# Mutating a minibinder against a Paenibacillus cupin

The target is a cupin domain-containing protein from Paenibacillus, possibly just one domain of it.

Target sequence: MSLACLNHLQPAVSGAGLEGTLFIAQDVNLYLSRLEKGQQLDYPQQEERRTHIYVVSGHVEVTCQDGNFQLGPGDAARIHKSCHLKLQATGNEDVSELVLADLS

Starting minibinder, 75 residues: NKSKEAKKMLKEFAEKVKKNELSEKEIMKGAAEIIKNADDSDEELIHGAKILVGYRNKPPKELKKIADEILKKLQ

Modelled complex:
């Protein structure tokens, strides 16, 4: 696990040539993050893209324009509409760990 | 068909994980390929790929166990 993903969405795999990533010849970007308690990330989902989220450990609240929902350990979400996403660690855990994939 | 190809990809991927044949980076890339190529309605295939990314840094014994569980669900 890398400190580079602490309170940050760290790109790990990218079809767009994001720096420091393993290349994939498909339109998908995979990000990793570890969020300290109470920390929040913003992910401005672009038009015509989809977002997949998986919580490895901890608790993450996902908020978009028209609502929010909670993800616990092992939970996943799919977000098919363009939306400015906010991801917040909401549990009592010191750290919550998540995976985010952004794809066309 | 897209669903059949994605299922085959996940099976082959999980077998390699089970045999400890993939590095952490290879696990992440393989999972991204499955997530991109699976039909959105194939929730179990996409979920299996997400789990393997989440467990990418676990000891080989744990990875083998989770890969086995994924493979059993695909039978």
């Amino acid at each position: 696990m890398s400190l580079a993903c602490l309170n940050h969405l760290q790109p790990a795999v990218s079809g767009a040539g994001l720096e420091g990533t393993l290349f994939i010849a498909q339109d998908v970007n995979l990000y990793l993050s570890r969020l300290e308690k109470g920390q929040q990330l913003d992910y401005p989902q672009q038009e015509e893209r989809r977002t997949h989220i998986y919580v490895v450990s901890g608790h993450v609240e996902v908020t978009c324009q028209d609502g929010n929902f909670q993800l616990g350990p092992g939970d996943a979400a799919r977000i098919h509409k363009s939306c400015h996403l906010k991801l917040q660690a909401t549990g009592n855990e010191d750290v919550s760990e998540l995976v985010l994939a952004d794809l066309s | 068909n897209k669903s059949k190809e994605a299922k085959k990809m996940l099976k082959e991927f999980a077998e390699k994980v089970k045999k400890n044949e993939l590095s952490e980076k290879e696990i992440m890339k393989g999972a991204a390929e499955i997530i991109k190529n699976a039909d959105d309605s194939d929730e179990e295939l996409i979920h299996g790929a997400k789990i393997l990314v989440g467990y990418r840094n676990k000891p080989p014994k744990e990875l083998k166990k989770i890969a086995d569980e994924i493979l059993k669900k695909l039978q």

Structures and outcomes here are all computed, with each effect drawn from comparing predicted interfaces rather than from measurement.

The binder lays helices 2 and 3 across the target's strands. Helix 2 meets a largely hydrophobic surface including the target's Val28, Leu32 and Leu103, while helix 3 crosses its His52 and Tyr54. Around the connecting loop, binder Asp40 and Glu43 form salt bridges with target Arg50 and Arg78, respectively. Each variant mutates the parent, meaning the best design so far.

## Variant 1

Ser41 to Tyr and Glu43 to Ile on the binder: predicted binding is far down against the parent. Ser41, in the loop, only grazes the target's Arg78, whereas Glu43, on helix 3, packs against it and pairs with its charge. Isoleucine cannot make that salt bridge, which may be why no reliable pose emerges, though the bulky tyrosine could contribute.

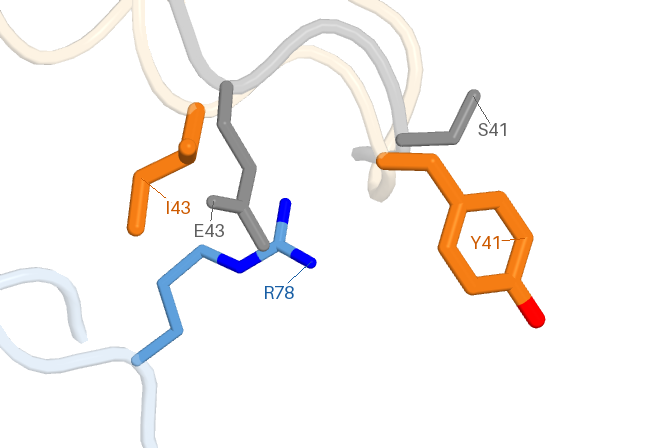
Glu43 to Ile and Ser41 to Tyr near target Arg78, with old side chains gray, new ones orange and target residues blue. Throughout, dashed lines are the polar contacts of just the one model drawn; only those that persist from model to model count as bonds in the text.

## Variant 2

Predicted affinity after Glu33 to Asp and Glu43 to Ala is sharply reduced. Aspartate shortens a helix 2 side chain that rests on the target's Ile24, and alanine removes the charge facing its Arg78. Again the binder cannot be placed with confidence, and the missing salt bridge is a shared suspect.

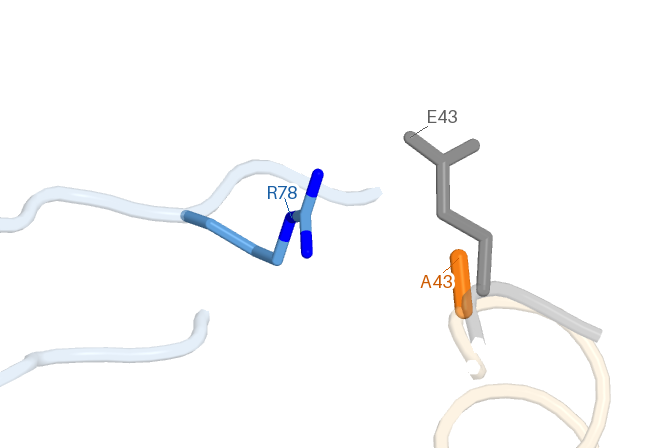
Glu43 to Ala beside target Arg78.

## Variant 3

The Lys25 to Glu, Glu43 to Met and Ile51 to Leu mutant should bind much less avidly than the parent. In the parent, Lys25 on helix 2 leans on the target's Leu22, and Ile51 on helix 3 on its Tyr54. The variant has no convincing pose. Methionine offers glutamate's reach without its charge, suggesting that length is not enough at 43, although the other mutations cloud the comparison.

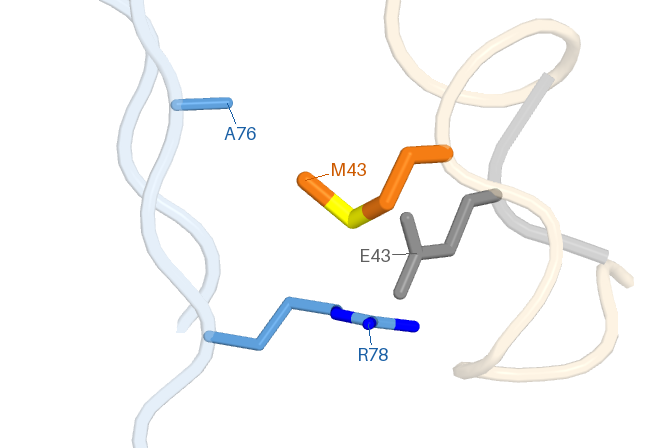
Glu43 to Met with target Ala76 and Arg78.

## Variant 4

Ile51 to Val and Tyr55 to His, both on helix 3: modelled binding is far up. The smaller valine still packs against the target's Tyr54. Where binder Tyr55 only brushed that ring, histidine packs on it and makes a hydrogen bond, plausibly outweighing binder Val53's lost contact with target Leu30. Both mutations carry forward into the new parent.

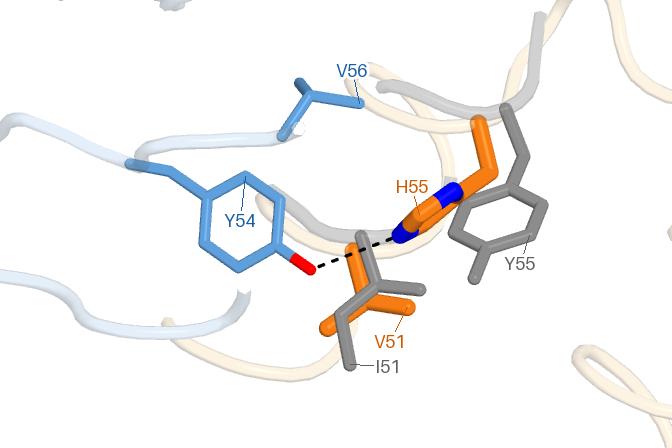
Tyr55 to His and Ile51 to Val with target Tyr54 and Val56.

## Variant 5

Computed affinity after Met28 to Phe, Asn37 to Gln and Ser41 to Lys is greatly reduced. On helix 2, phenylalanine keeps methionine's contact with target Ala12 but trades Leu30 for Leu32, and glutamine loses Asn37's hydrogen bond to target Gln26. Lys41 finds no lasting partner. Binder Lys29, Glu33 and Ile35 also lose contacts, so the rigid ring may be unseating the helix.

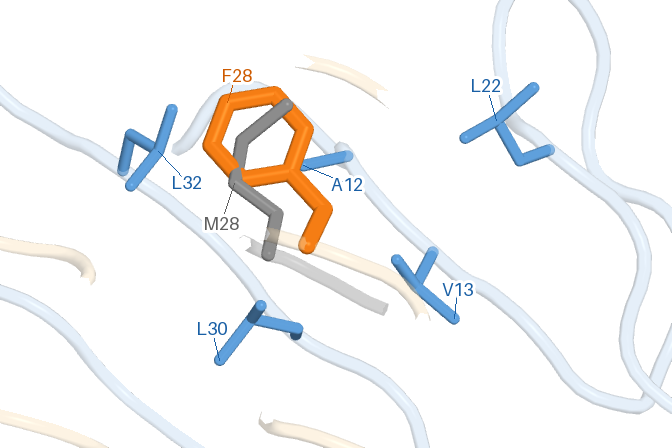
Met28 to Phe among target Ala12, Leu30 and Leu32.

## Variant 6

The Glu43 to Arg, Gly54 to Asp and His55 to Pro mutant should bind far more weakly than the parent. No trustworthy pose appears, and each helix 3 mutation offers a possible reason. Arginine faces the like charge of target Arg78, aspartate adds an acid near target Val56 and Glu97, and proline both strains helices and removes the hydrogen bond to target Tyr54.

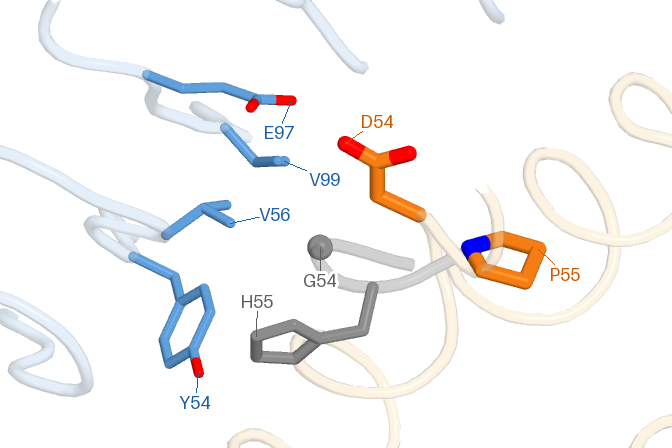
Gly54 to Asp and His55 to Pro, laid onto the parent's pose, near target Tyr54, Val56, Glu97 and Val99.

## Variant 7

Lys36 to Arg and Arg56 to Leu: predicted binding is far down. The binder adopts a different pose. Position 36 on helix 2 leaves the target's Gln26, Val28 and Ser104 to form a salt bridge with its Glu97. Position 56, just beyond helix 3, moves from target Leu32 to His52 and Leu103. Sensible-looking new contacts need not compensate for a lost arrangement.

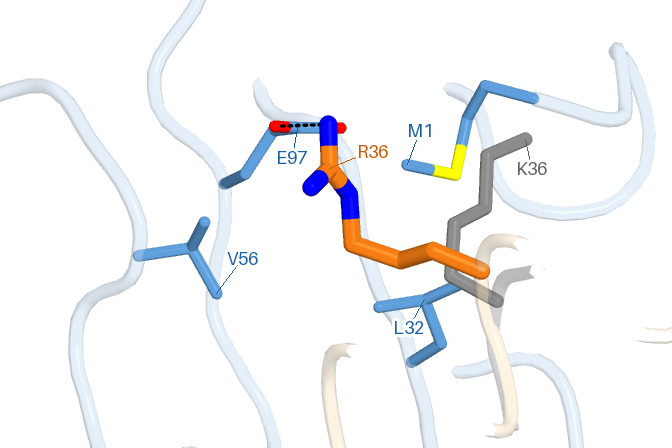
Lys36 to Arg near target Leu32, Val56 and Glu97, with the parent laid onto the new pose.

## Variant 8

Expected affinity after Glu33 to Lys and Val51 to Thr is essentially unchanged. Lysine rests on the target's Ile24 as glutamate did, suggesting that charge matters little here. Threonine, branched like valine, keeps the packing on target Tyr54. Contacts elsewhere come and go, and the parent stays.

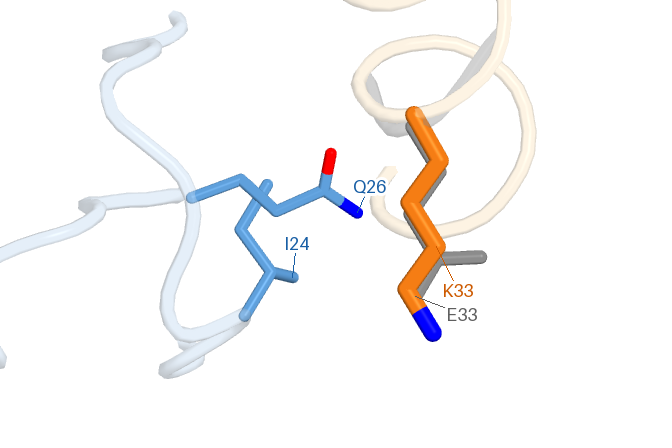
Glu33 to Lys with target Ile24 and Gln26.

## Variant 9

The Glu43 to Tyr and His55 to Thr mutant should bind much less tightly than the parent. The salt bridge to target Arg78 and the hydrogen bond to target Tyr54 both disappear. In a different pose, Tyr43 lands on the target's Ser14 and Gly15, while Thr55 skims its Ile24. The original polar pairs may help hold helix 3 in register.

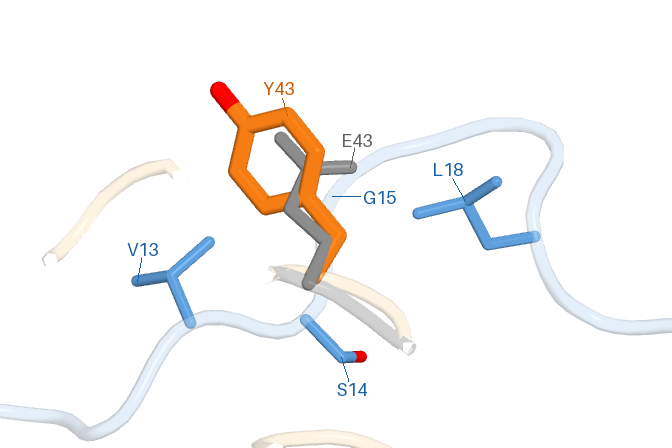
Glu43 to Tyr near target Ser14 and Gly15, with the parent laid onto the new pose.

## Variant 10

Ile35 to Leu and Lys50 to Leu: modelled binding is up. On helix 2, Leu35 keeps target Leu103 and exchanges His52 and Ala101 for Val28. On helix 3, Leu50 gives up lysine's hydrogen bond to target His52 but still packs on His52 and Tyr54, probably sparing the cost of burying a charge. Binder Val53 regains target Leu30, though Met28 and Lys29 lose contacts. Both leucines enter the new parent.

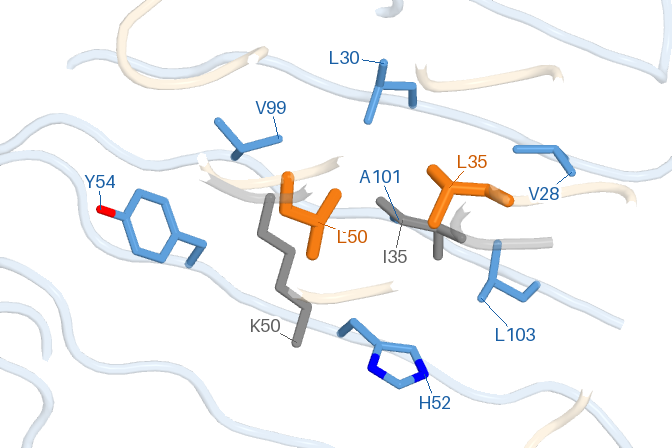
Lys50 to Leu and Ile35 to Leu with target Val28, His52, Tyr54 and Leu103.

## Variant 11

Predicted affinity after Glu43 to Asp and Leu50 to Ser is reduced. Aspartate preserves the salt bridge to target Arg78, though not the packing. Small, polar serine scarcely reaches the target's His52 and Tyr54, likely leaving leucine's space unfilled.

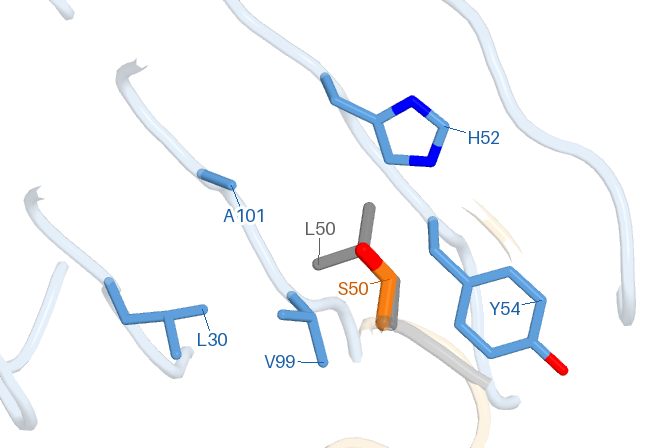
Leu50 to Ser with target His52, Tyr54 and Val99.

## Variant 12

The Leu50 to Met, Gly54 to Tyr and Arg56 to Ile mutant should bind far less avidly than the parent. No credible pose forms. Methionine is a mild substitute, but isoleucine replaces the long side chain lying on target Leu32. Tyrosine may crowd the target's Val56, Glu97 and Val99, which even glycine grazes.

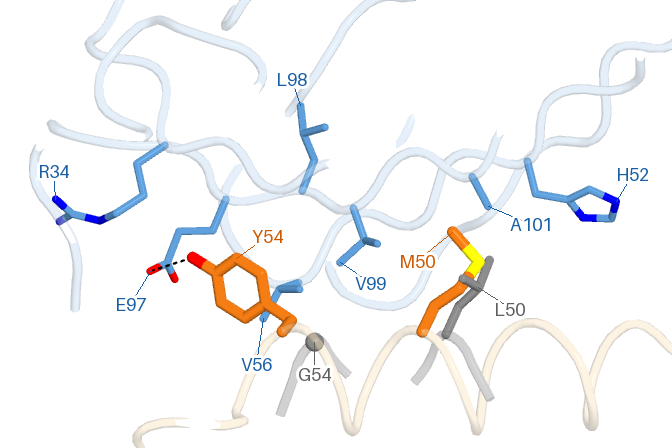
Leu50 to Met and Gly54 to Tyr with target His52, Val56, Glu97 and Val99.

## Variant 13

Met28 to Ile, Lys36 to Gln and Asp40 to Glu: computed binding is up. The parent's Met28 makes only glancing contacts, whereas isoleucine packs on the target's Phe23. Position 36 shifts from target Gln26 to Ala25. Glu40 still rests on target Arg50 but loses that salt bridge and the hydrogen bonds to Arg78 and His80. Better packing may compensate, since binder Lys29, His47 and Leu50 also gain target Phe23, Tyr54 and Ala101, respectively. All three mutations carry forward.

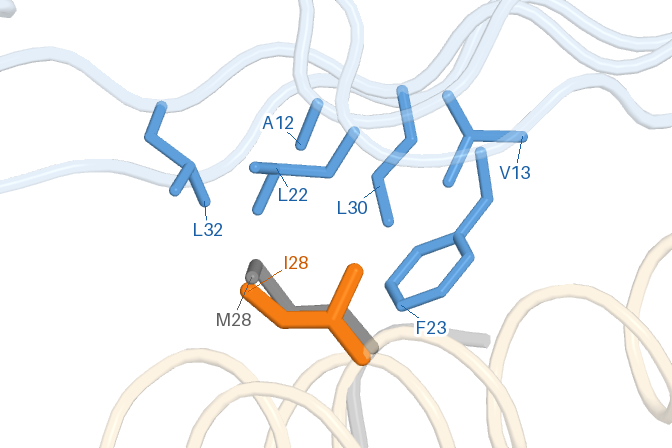
Met28 to Ile among target Ala12, Val13, Phe23 and Leu30.

## Variant 14

Expected affinity after Val51 to Leu and Gly54 to Val is strongly reduced. Val54 packs on the target's Tyr54 and Val56, but Leu51 nearly loses that tyrosine. Binder Ile28 and Lys29 leave target Phe23, and Ile46 leaves Leu103. Added bulk at 54 may be wedging the surfaces apart.

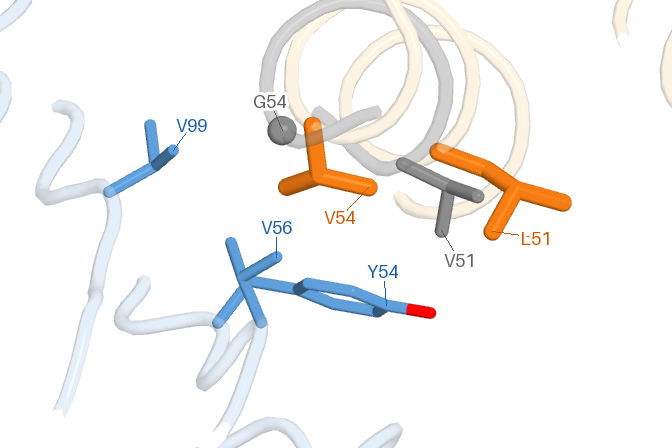
Gly54 to Val and Val51 to Leu with target Tyr54, Val56 and Val99.

## Variant 15

The Lys29 to Leu, Glu43 to Asp and Leu50 to Ala mutant should bind less avidly than the parent. Asp43 keeps both packing and salt bridge with target Arg78. On helix 2, however, Leu29 loses target Phe23, as does neighboring Ile28. Alanine at 50, like serine, seems too short to pack on target His52.

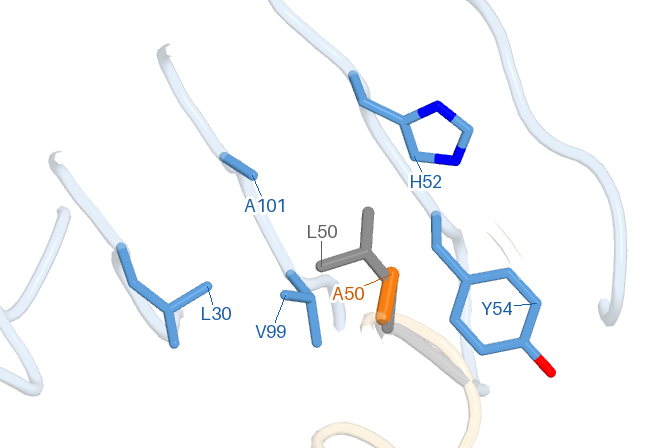
Leu50 to Ala with target His52, Tyr54 and Ala101.

## Variant 16

Ala32 to Val and Arg56 to Ala: predicted binding is down. Ala32 on helix 2 sits against the target's Val13, whereas valine only brushes Leu30, perhaps fitting less well. Ala56 loses target Leu32, and binder Ile28 loses Phe23. A new salt bridge from binder Lys58 to target Glu97 does not make up the difference.

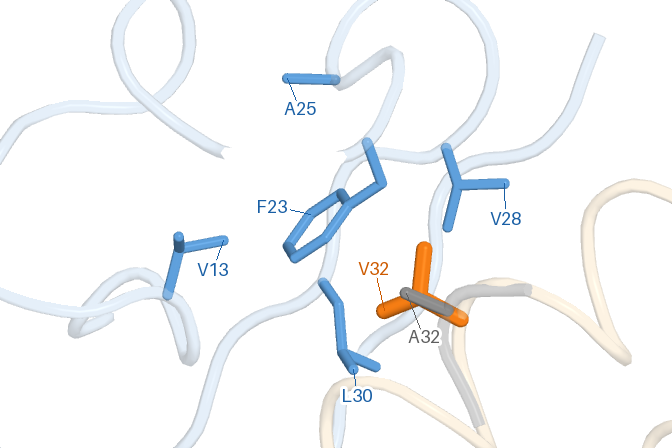
Ala32 to Val among target Val13, Phe23 and Leu30.

## Variant 17

Modelled affinity after Lys25 to Glu and Arg56 to Asp is reduced. Glu25 loosens the contact with target Leu22, and Asp56 swaps packing on target Leu32 for a hydrogen bond to the Met1 backbone. The long carbon stems of lysine and arginine probably suit these leucines better.

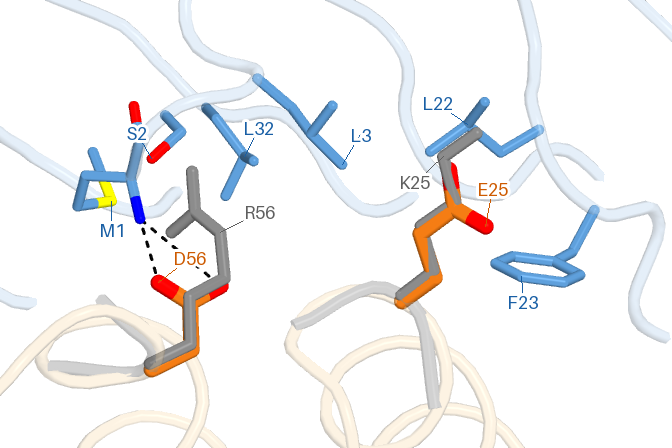
Lys25 to Glu and Arg56 to Asp with target Met1, Leu22 and Leu32.

## Variant 18

The Glu40 to Asp and Ile46 to Phe mutant should bind less tightly than the parent. Asp40 restores the salt bridge to target Arg50, and Phe46 on helix 3 keeps isoleucine's contacts with target His52 and Leu103. Yet binder Leu35 loses target Val28 and Leu103, and Ile28 moves from Phe23 to Leu22. The larger ring may be displacing helix 2.

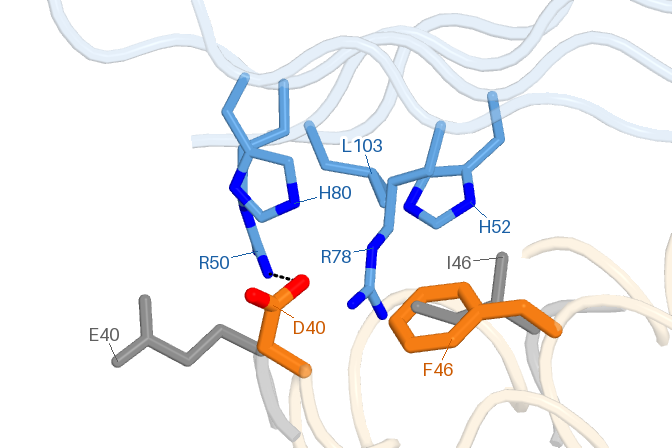
Glu40 to Asp and Ile46 to Phe with target Arg50, His52, His80 and Leu103.

## The final design

Variant 13 is the best overall, with a confidently modelled interface and predicted binding far stronger than at the start. It carries Met28 to Ile, Ile35 to Leu, Lys36 to Gln, Asp40 to Glu, Lys50 to Leu, Ile51 to Val and Tyr55 to His.

Final sequence: NKSKEAKKMLKEFAEKVKKNELSEKEIIKGAAEILQNADESDEELIHGALVLVGHRNKPPKELKKIADEILKKLQ

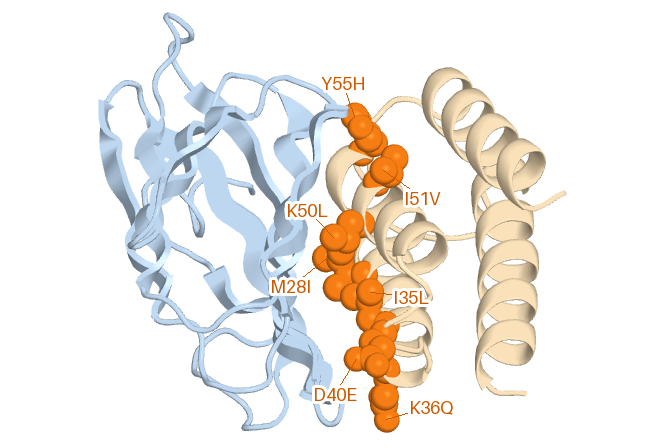
The final complex, target pale blue and binder pale orange, with side chains that differ from the start as orange spheres.

## What this target wants

Because mutations always come in groups, individual preferences are inferences. The predictions favor medium aliphatic side chains across the strands: binder Ile28 on target Phe23, Leu35 on Val28 and Leu103, Ile46 and Leu50 on His52, and Val53 on Leu30 and Val99.

They also favor an acid at binder position 43 facing target Arg78, and histidine at 55 with a compact, branched residue at 51 against target Tyr54. Long basic side chains suit binder positions 25, 29 and 56, lying on target Leu22, Phe23 and Leu32. The charge at 33 and the salt bridge from 40 appear negotiable.

The predictions argue against losing the acid at 43, shrinking Leu50, enlarging Gly54, Ser41 or Ala32, and putting aromatic rings at 28 or 46.